# Nanobody contacts with a ubiquinone biosynthesis protein

Target, a ubiquinone biosynthesis protein: MQELIKKKLFESALKIIPFEGWGPDLLVKAERAVNLPEGIASVLFPSGINDFFEYYIEEIDREMLSVYKDSIGSNLKVHQRIRQCIISRIEVLVRNKSVAARALAFLAMPINYALSLRTLWKTVDLIWYEAGRDQSTDFNYYTKRGLLAGVYSSTILYWINDESENFTETVGFLDRRLEDVHKIYKAKEKFAGVISL

Starting nanobody, numbered sequentially rather than by an antibody scheme: QVQLQESGGGLVQAGGSLRLSCAASGIDISISYVAWYRQTPGKQRERIAIITVLGNKHYVDSVKGRFTISRDDAKNTMYLQMNSLIPEDTAVYYCNLIEPSPVGKENFWGRGTQVTVSS

Here is the predicted structure of the unmutated complex.
């Protein structure tokens, strides 16, 4: 029951955000637009817009994985799976690009720094866990997630301003960033080989 | 309103070929996943081919090498080229569009077209 009401609010809010952003009265307006009982949004999202923003990210994370599972082939390498997972997230967002742009602007506010880091790390951890499933011990836990955070976040920022058909320039950008990570990995193997002489 | 219209089905001899078409209206296939399903009586629909927005193609093993999925974004139409048909390919074939979004995936289906492969 509560999940259905959250979904109605979410769908309503997605129509408002392109015009008004992630403002403090977003949830009240969304509630009113779908004739929900006054105050229900405050019960569902006690911290207001910040709780709702986290709900938005959780929904995007869930749909990213759903689309990724539809799109992934068999016998792919780690970087190919990570690539497809990031592409799948953009495919979820592309029909609501203005909402995503407004979300990035919201996270860029200094008051939202903790929320920005928390949601970024949550998404990166999810991508690594679901797509990255590499049992390699060549990188430590934080190095692997830090590199992915850089690839992911820079790709999303690049995509926001991408006007190319089907975000093909963003796909090229992502491929170059993944190649950068591969070069770091190869350099680490070379140093390990030199040391073991 | 989204409409999907399959065509190109029919009766064909084993070893023959058919080309299925699916014309879409009310939706832009260039930003959608495009798939073909088939269903034999008494079984669930099976996805046999999919093409992603970026053009990556995936097939089930039973049709790999014989079937080719494609799309023409300018005509808003998707295709399934079926070669080297065998009686086991007899089924109703459905085109499917998948629209990802933050609120969930929307699936759109055609009416289906019968393909019958005689021995």
């Amino acid at each position: 029951m509560q999940e259905l009401i959250k979904k109605k609010l979410f769908e309503s809010a997605l129509k408002i955000i392109p015009f008004e952003g992630w403002g403090p009265d977003l949830l009240v307006k969304a509630e009113r637009a779908v004739n929900l009982p006054e105050g229900i949004a405050s019960v569902l999202f006690p911290s207001g817009i910040n709780d709702f923003f986290e709900y938005y990210i959780e929904e995007i994370d869930r749909e990213m994985l759903s689309v990724y599972k539809d799109s992934i082939g068999s016998n792919l390498k780690v970087h190919q799976r990570i690539r497809q997972c990031i592409i799948s997230r953009i495919e979820v967002l592309v029909r609501n690009k203005s909402v995503a742009a407004r979300a990035l602007a919201f996270l860029a506010m200094p008051i939202n720094y903790a929320l920005s880091l928390r949601t970024l790390w949550k998404t990166v951890d999810l991508i690594w866990y679901e797509a990255g499933r590499d049992q390699s011990t060549d990188f430590n836990y934080y190095t692997k997630r830090g590199l992915l955070a850089g690839v992911y976040s820079s790709t999303i920022l690049y995509w926001i301003n991408d006007e190319s058909e089907n975000f093909t320039e963003t796909v090229g950008f992502l491929d170059r960033r993944l190649e950068d990570v591969h070069k770091i990995y190869k350099a680490k193997e070379k140093f390990a080989g030199v040391i073991s002489l | 309103q989204v409409q999907l219209q399959e065509s190109g089905g029919g009766l064909v001899q084993a070893g023959g070929s058919l080309r299925l078409s699916c014309a879409a209206s009310g939706i832009d296939i260039s930003i959608s996943y495009v798939a073909w399903y088939r269903q034999t009586p008494g079984k669930q629909r099976e996805r046999i081919a999919i093409i992603t927005v970026l053009g990556n193609k995936h097939y089930v093993d039973s049709v790999k090498g014989r079937f080719t999925i494609s799309r023409d974004d300018a005509k808003n139409t998707m295709y399934l080229q079926m070669n080297s048909l065998i009686p086991e390919d007899t089924a109703v074939y459905y085109c499917n569009l998948i629209e990802p979004s933050p609120v969930g995936k929307e699936n759109f289906w055609g009416r289906g077209t019968q393909v019958t492969v005689s021995s």

All structures and outcomes here come from computed predictions, not measurements.

## The three binder loops

Q: Binder Tyr33 touches target Val67, Ser71 and Glu91, while His58 hydrogen-bonds to the Ser71 backbone. What does Y33R+H58Q do?

A: The variant ranks about level, so the starting design remains the incumbent. Arg33 forms a salt bridge with target Glu91, and Gln58 bonds to the backbone of target Ser71 and Ile72. One adequate set of polar contacts seems to replace another.

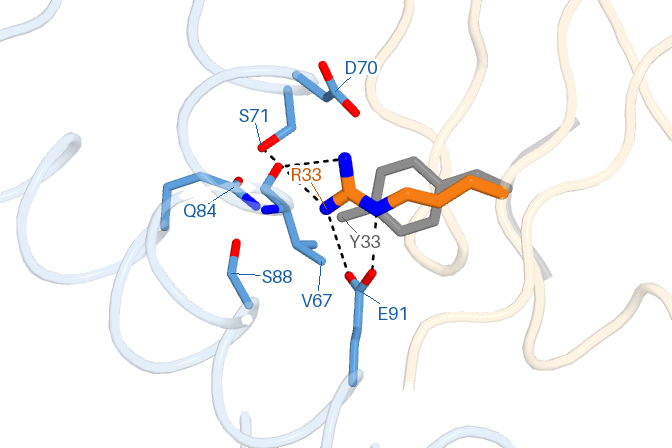
Y33R near target Val67, Ser71 and Glu91, with the old side chain gray, the new one orange and target residues blue. These views use one predicted model apiece and draw its polar contacts as dashes; a bond that most other predictions lack is treated as absent in the text.

Q: In CDR2, Val53 rests against target Glu91; in CDR3, Pro100 lies on target Val67 and Val92. How does V53I+P100I fare?

A: The modelled interface improves, and both changes are kept. The isoleucines touch the same partners, perhaps filling the space better, although binder positions 33 and 58 lose contacts.

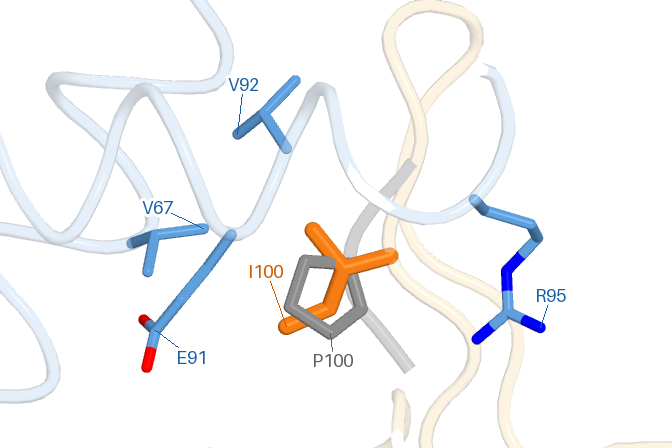
P100I beside target Val67, Glu91, Val92 and Arg95.

Q: Binder Ile31 contacts target Val94 and Arg95, Val103 meets target Phe10 and Glu11, and Lys105 pairs with target Asp70. What follows from I31Y+V103Y+K105P?

A: The variant ranks far lower, with no reliable binding pose. The tyrosines may be too bulky, or proline may distort CDR3; the effects cannot be separated.

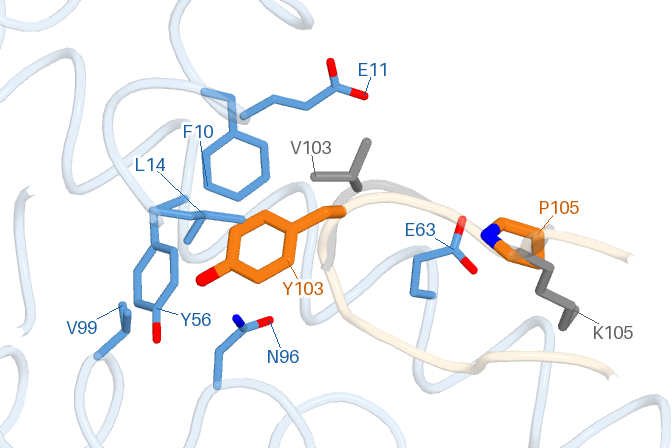
V103Y and K105P overlaid on the earlier pose, with target Phe10, Glu11, Leu14 and Glu63.

Q: Binder His58 now lacks a steady partner, and Val103 still sits on target Phe10 and Glu11. What about H58Q+V103L?

A: This ranks higher and becomes the incumbent. Leu103 also reaches target Leu14 and bonds through its backbone to Lys7, while Gln58 only grazes target Ser71. Wider hydrophobic contact is the likelier explanation.

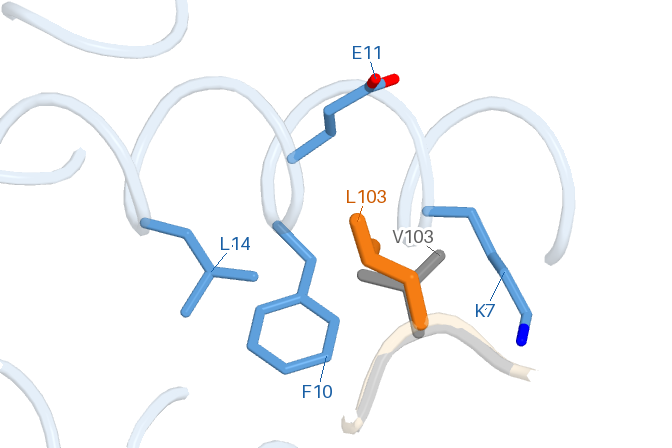
V103L with target Lys7, Phe10, Glu11 and Leu14.

Q: Binder Thr52 brushes target Glu91, and Lys105 engages target Ser66, Val67 and Asp70. Where does T52G+K105Q land?

A: Far below the incumbent, without a dependable pose. Losing a salt bridge while loosening CDR2 may be too much for this particular design.

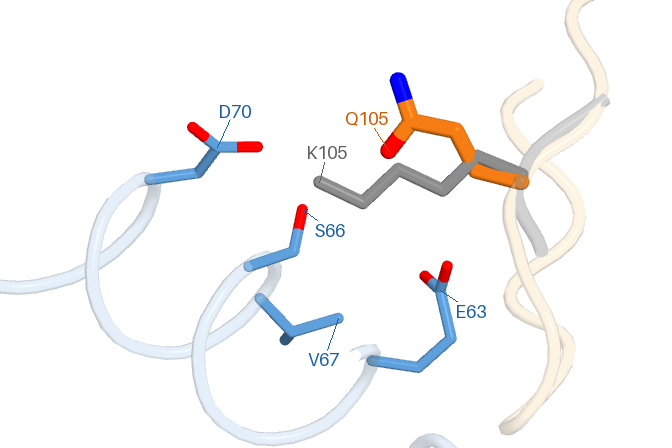
K105Q overlaid on the earlier pose, near target Glu63, Ser66, Val67 and Asp70.

## CDR1 and CDR2 with their neighbours

Q: In CDR1, Ser30 skims target Asn166, and Ser32 hydrogen-bonds to target Arg95. What does S30G+S32D bring?

A: The modelled interface deteriorates sharply, and the pose becomes uncertain. Aspartate might seem a natural partner for arginine, so charge does not explain this; the loop's shape may be disturbed.

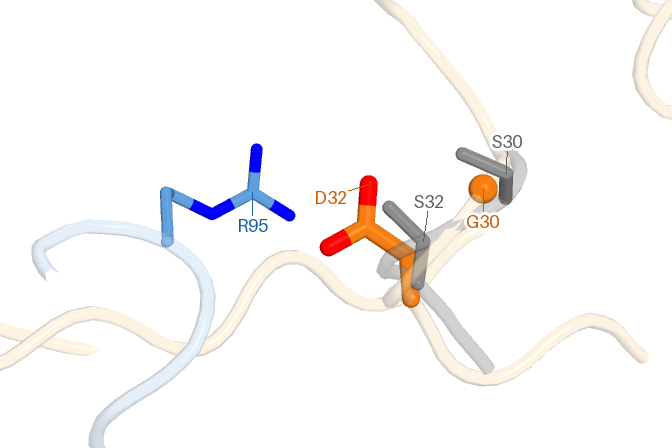
S32D and S30G overlaid on the earlier pose, with target Arg95.

Q: Binder Ile27 and Gln58 lightly touch target Arg95 and Ser71, respectively. How does I27M+Q58L compare?

A: The ranking holds steady, and the incumbent stays. Met27 remains marginal, while Leu58 settles against target Ser71. Both positions appear peripheral.

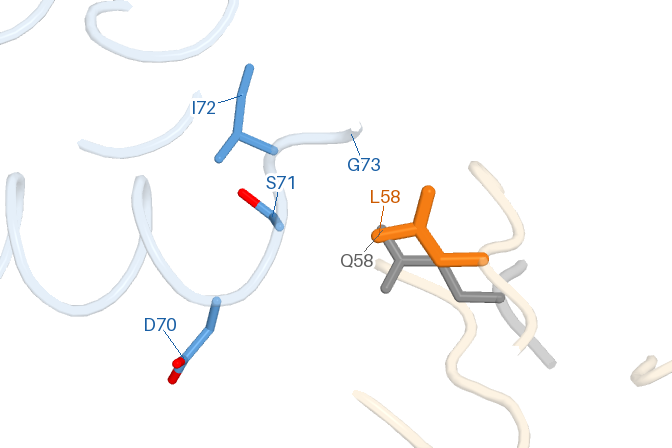
Q58L near target Asp70, Ser71 and Ile72.

Q: Binder Tyr33 hydrogen-bonds to target Glu91, and Ile100 covers target Val67 and Val92. What happens with Y33N+I100L?

A: Little changes in rank, and neither is kept. Asn33 hardly reaches the target, and Leu100 trades target Val92 for Glu91. New hydrogen bonds from binder Arg47 and Thr52 may compensate.

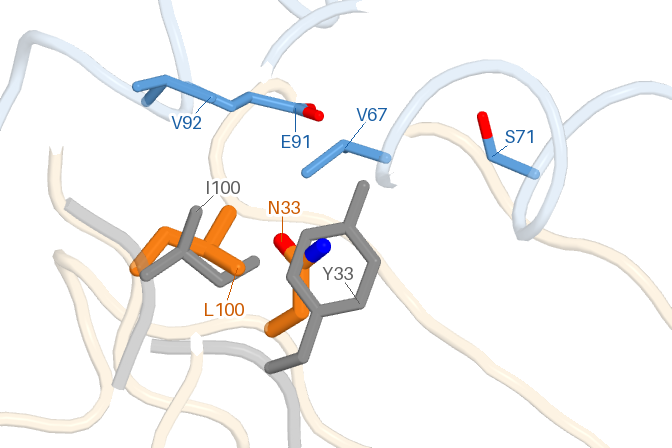
I100L and Y33N with target Val67, Ser71, Glu91 and Val92.

Q: Binder Ile53 leans on target Glu91, Gln58 grazes target Ser71, and Leu103 contacts target Phe10, Glu11 and Leu14. What of I53V+Q58H+L103F?

A: It ranks far lower, and no trustworthy pose emerges. Two changes restore residues that earlier designs tolerate, so suspicion falls on Phe103. As with Tyr103, an aromatic ring may not fit, though neither is tested alone.

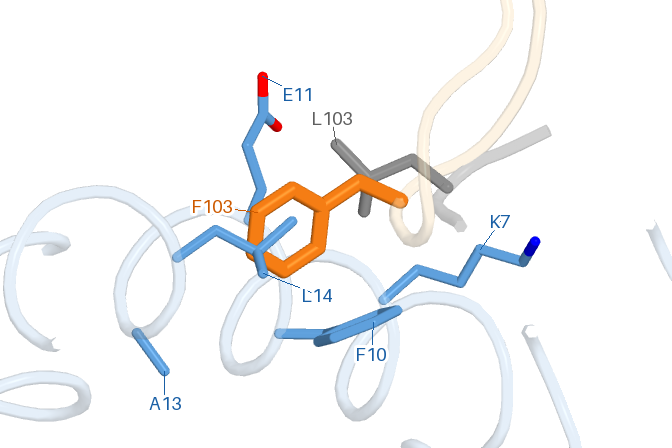
L103F overlaid on the earlier pose, with target Lys7, Phe10, Glu11 and Leu14.

## Around the target's acidic residues

Q: Binder Tyr33 still bonds to target Glu91, while Asn107 in CDR3 has no steady contact. What does Y33R+N107H do?

A: The modelled interface improves, giving a new incumbent. Arg33 forms a salt bridge with target Glu91 and a hydrogen bond to Ser71, while binder Ile53 and Lys105 gain contacts. His107 finds no steady partner, so charge pairing is the plausible cause. Yet Y33R brings no gain in the first variant, so context or His107 may matter.

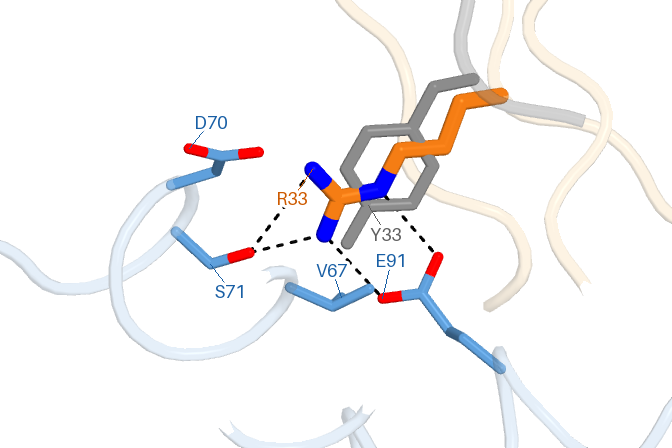
Y33R with target Val67, Asp70, Ser71 and Glu91.

Q: Asn56 in CDR2 has no stable partner, and binder Lys105 now pairs with both target Glu63 and Asp70. How does N56G+K105Q fare?

A: It ties with the incumbent and is set aside. Gln105 hydrogen-bonds to target Glu63 and Ser66, and binder Leu54 gains hydrophobic contacts. Positive charge at 105 appears dispensable here.

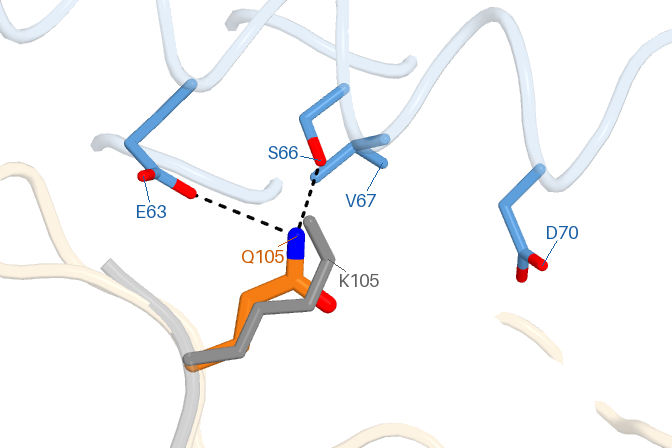
K105Q among target Glu63, Ser66, Val67 and Asp70.

Q: In CDR3, Glu99 forms a salt bridge with target Arg95, and Gly104 just reaches target Glu63. What results from E99Y+G104R?

A: The variant ranks lower and is dropped. Tyr99 lies against target Arg95 but cannot pair with its charge, Arg104 makes little contact, and binder Lys105 loses its bridge to target Glu63. The missing salt bridges probably account for the decline.

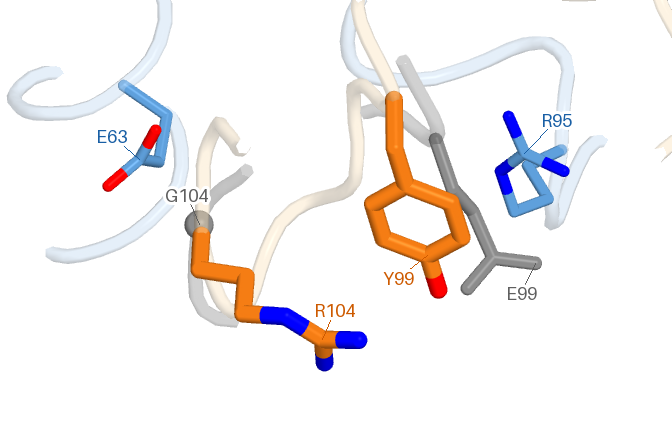
E99Y and G104R with target Glu63 and Arg95.

Q: Binder Thr52 still brushes target Glu91, and Lys105 bridges target Glu63 and Asp70. What does T52G+K105Q do on this incumbent?

A: The modelled interface is about as good as before, so the incumbent stands. Gln105 again bonds to target Glu63 and Ser66. The same pair ranks far lower before Y33R+N107H, suggesting that Arg33 now helps hold the pose.

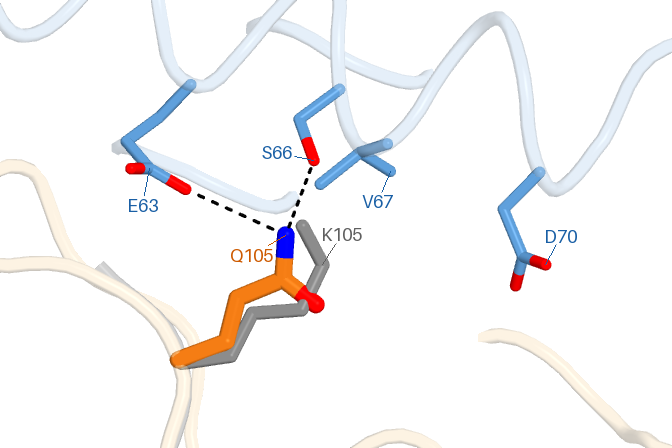
K105Q beside target Glu63, Ser66, Val67 and Asp70.

Q: With binder Thr52 marginal, Asn56 unpartnered and Lys105 in two salt bridges, how does T52G+N56G+K105M compare?

A: It ranks higher, and all three changes carry forward. Met105 lies across target Ser66, Val67 and Asp70, while binder Arg33 now bridges both Asp70 and Glu91. Each glycine gives no gain alongside Gln105, which points to methionine's packing, although the two glycines could act together.

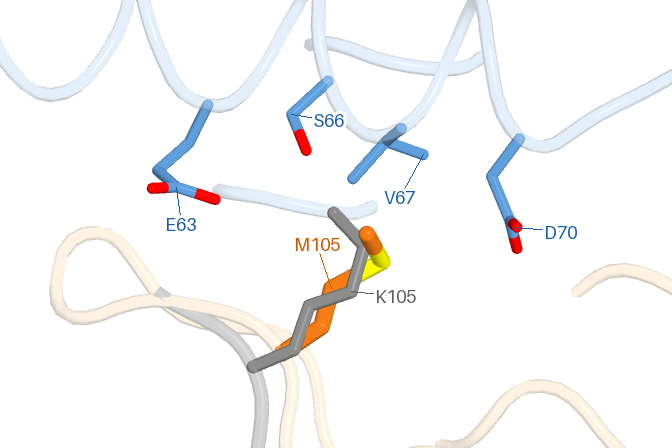
K105M with target Glu63, Ser66, Val67 and Asp70.

## Around target Arg95 and Phe10

Q: Binder Ile31 rests on target Val94 and Arg95, and Arg33 links target Asp70, Glu91 and the Val67 backbone. What does I31N+R33K do?

A: The modelled interface deteriorates badly, leaving no credible pose. Asparagine gives up hydrophobic surface, and lysine may not span arginine's partners. Since tyrosine and asparagine are tolerated at 33 earlier, Ile31 may be the larger loss.

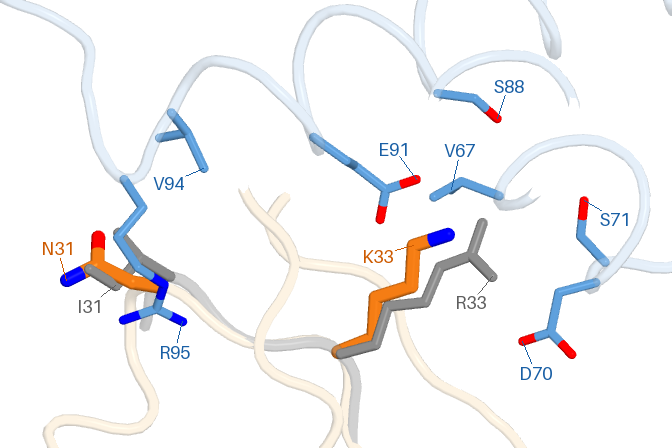
R33K and I31N overlaid on the earlier pose, with target Val67, Asp70, Glu91, Val94 and Arg95.

Q: Binder Glu99 pairs with target Arg95, and Pro102 nestles among target Phe10, Ile60 and Val92. What comes of E99Q+P102R?

A: The ranking falls steeply, and the pose cannot be placed with confidence. The variant removes a salt bridge and introduces a long, charged side chain at a hydrophobic site; either could be responsible.

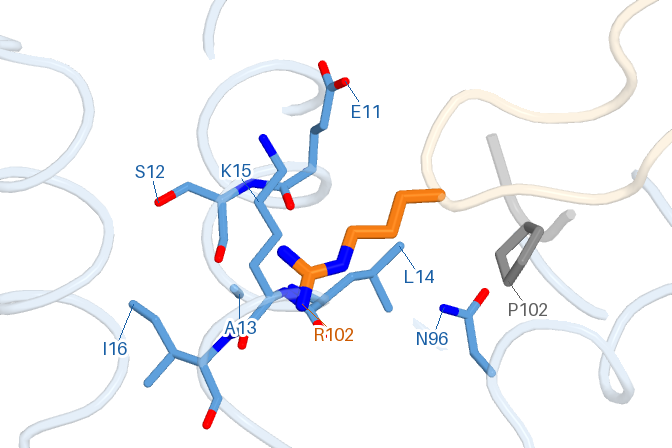
P102R overlaid on the earlier pose, near target Glu11, Leu14 and Asn96.

## What the predictions favor

The best design is the incumbent from T52G+N56G+K105M, which also carries Y33R+V53I+H58Q+P100I+V103L+N107H. It ranks far above the start, with a confidently predicted interface.

Final sequence: QVQLQESGGGLVQAGGSLRLSCAASGIDISISRVAWYRQTPGKQRERIAIIGILGGKQYVDSVKGRFTISRDDAKNTMYLQMNSLIPEDTAVYYCNLIEISPLGMEHFWGRGTQVTVSS

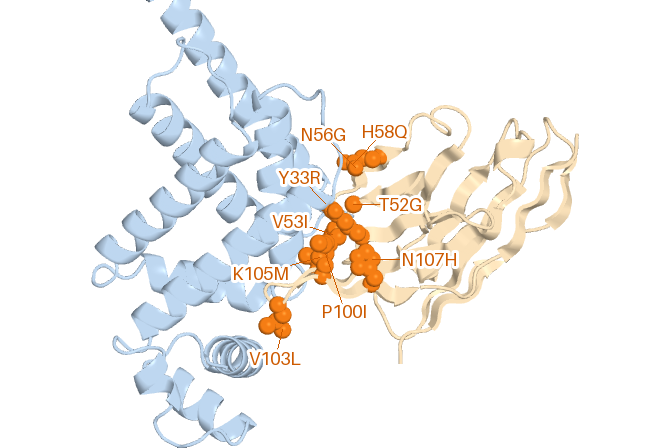
The final complex, with the target pale blue, the binder pale orange and side chains that differ from the start as orange spheres.

The predictions favor nonaromatic, hydrophobic side chains in CDR3: Ile100 on target Val67 and Val92, Pro102 among Phe10, Ile60 and Val92, Leu103 reaching Leu14, and Met105 across Ser66, Val67 and Asp70. In CDR2, Ile53 covers target Glu91 and Val94, while Leu54 meets target Ile87, Ile90, Phe167 and Val171.

Complementary charges accompany this packing. Binder Arg33 pairs with target Asp70 and Glu91, and framework Arg47 also pairs with Asp70. Target Arg95 is held by binder Glu99, Ser32 and Ile31. Binder positions 27, 56 and 58 look more forgiving.

The models argue against aromatics at binder position 103, arginine at 102, proline at 105, the S30G+S32D pair, and replacing Ile31 or Glu99. Each warning rests on combined changes, so the individual culprits remain uncertain.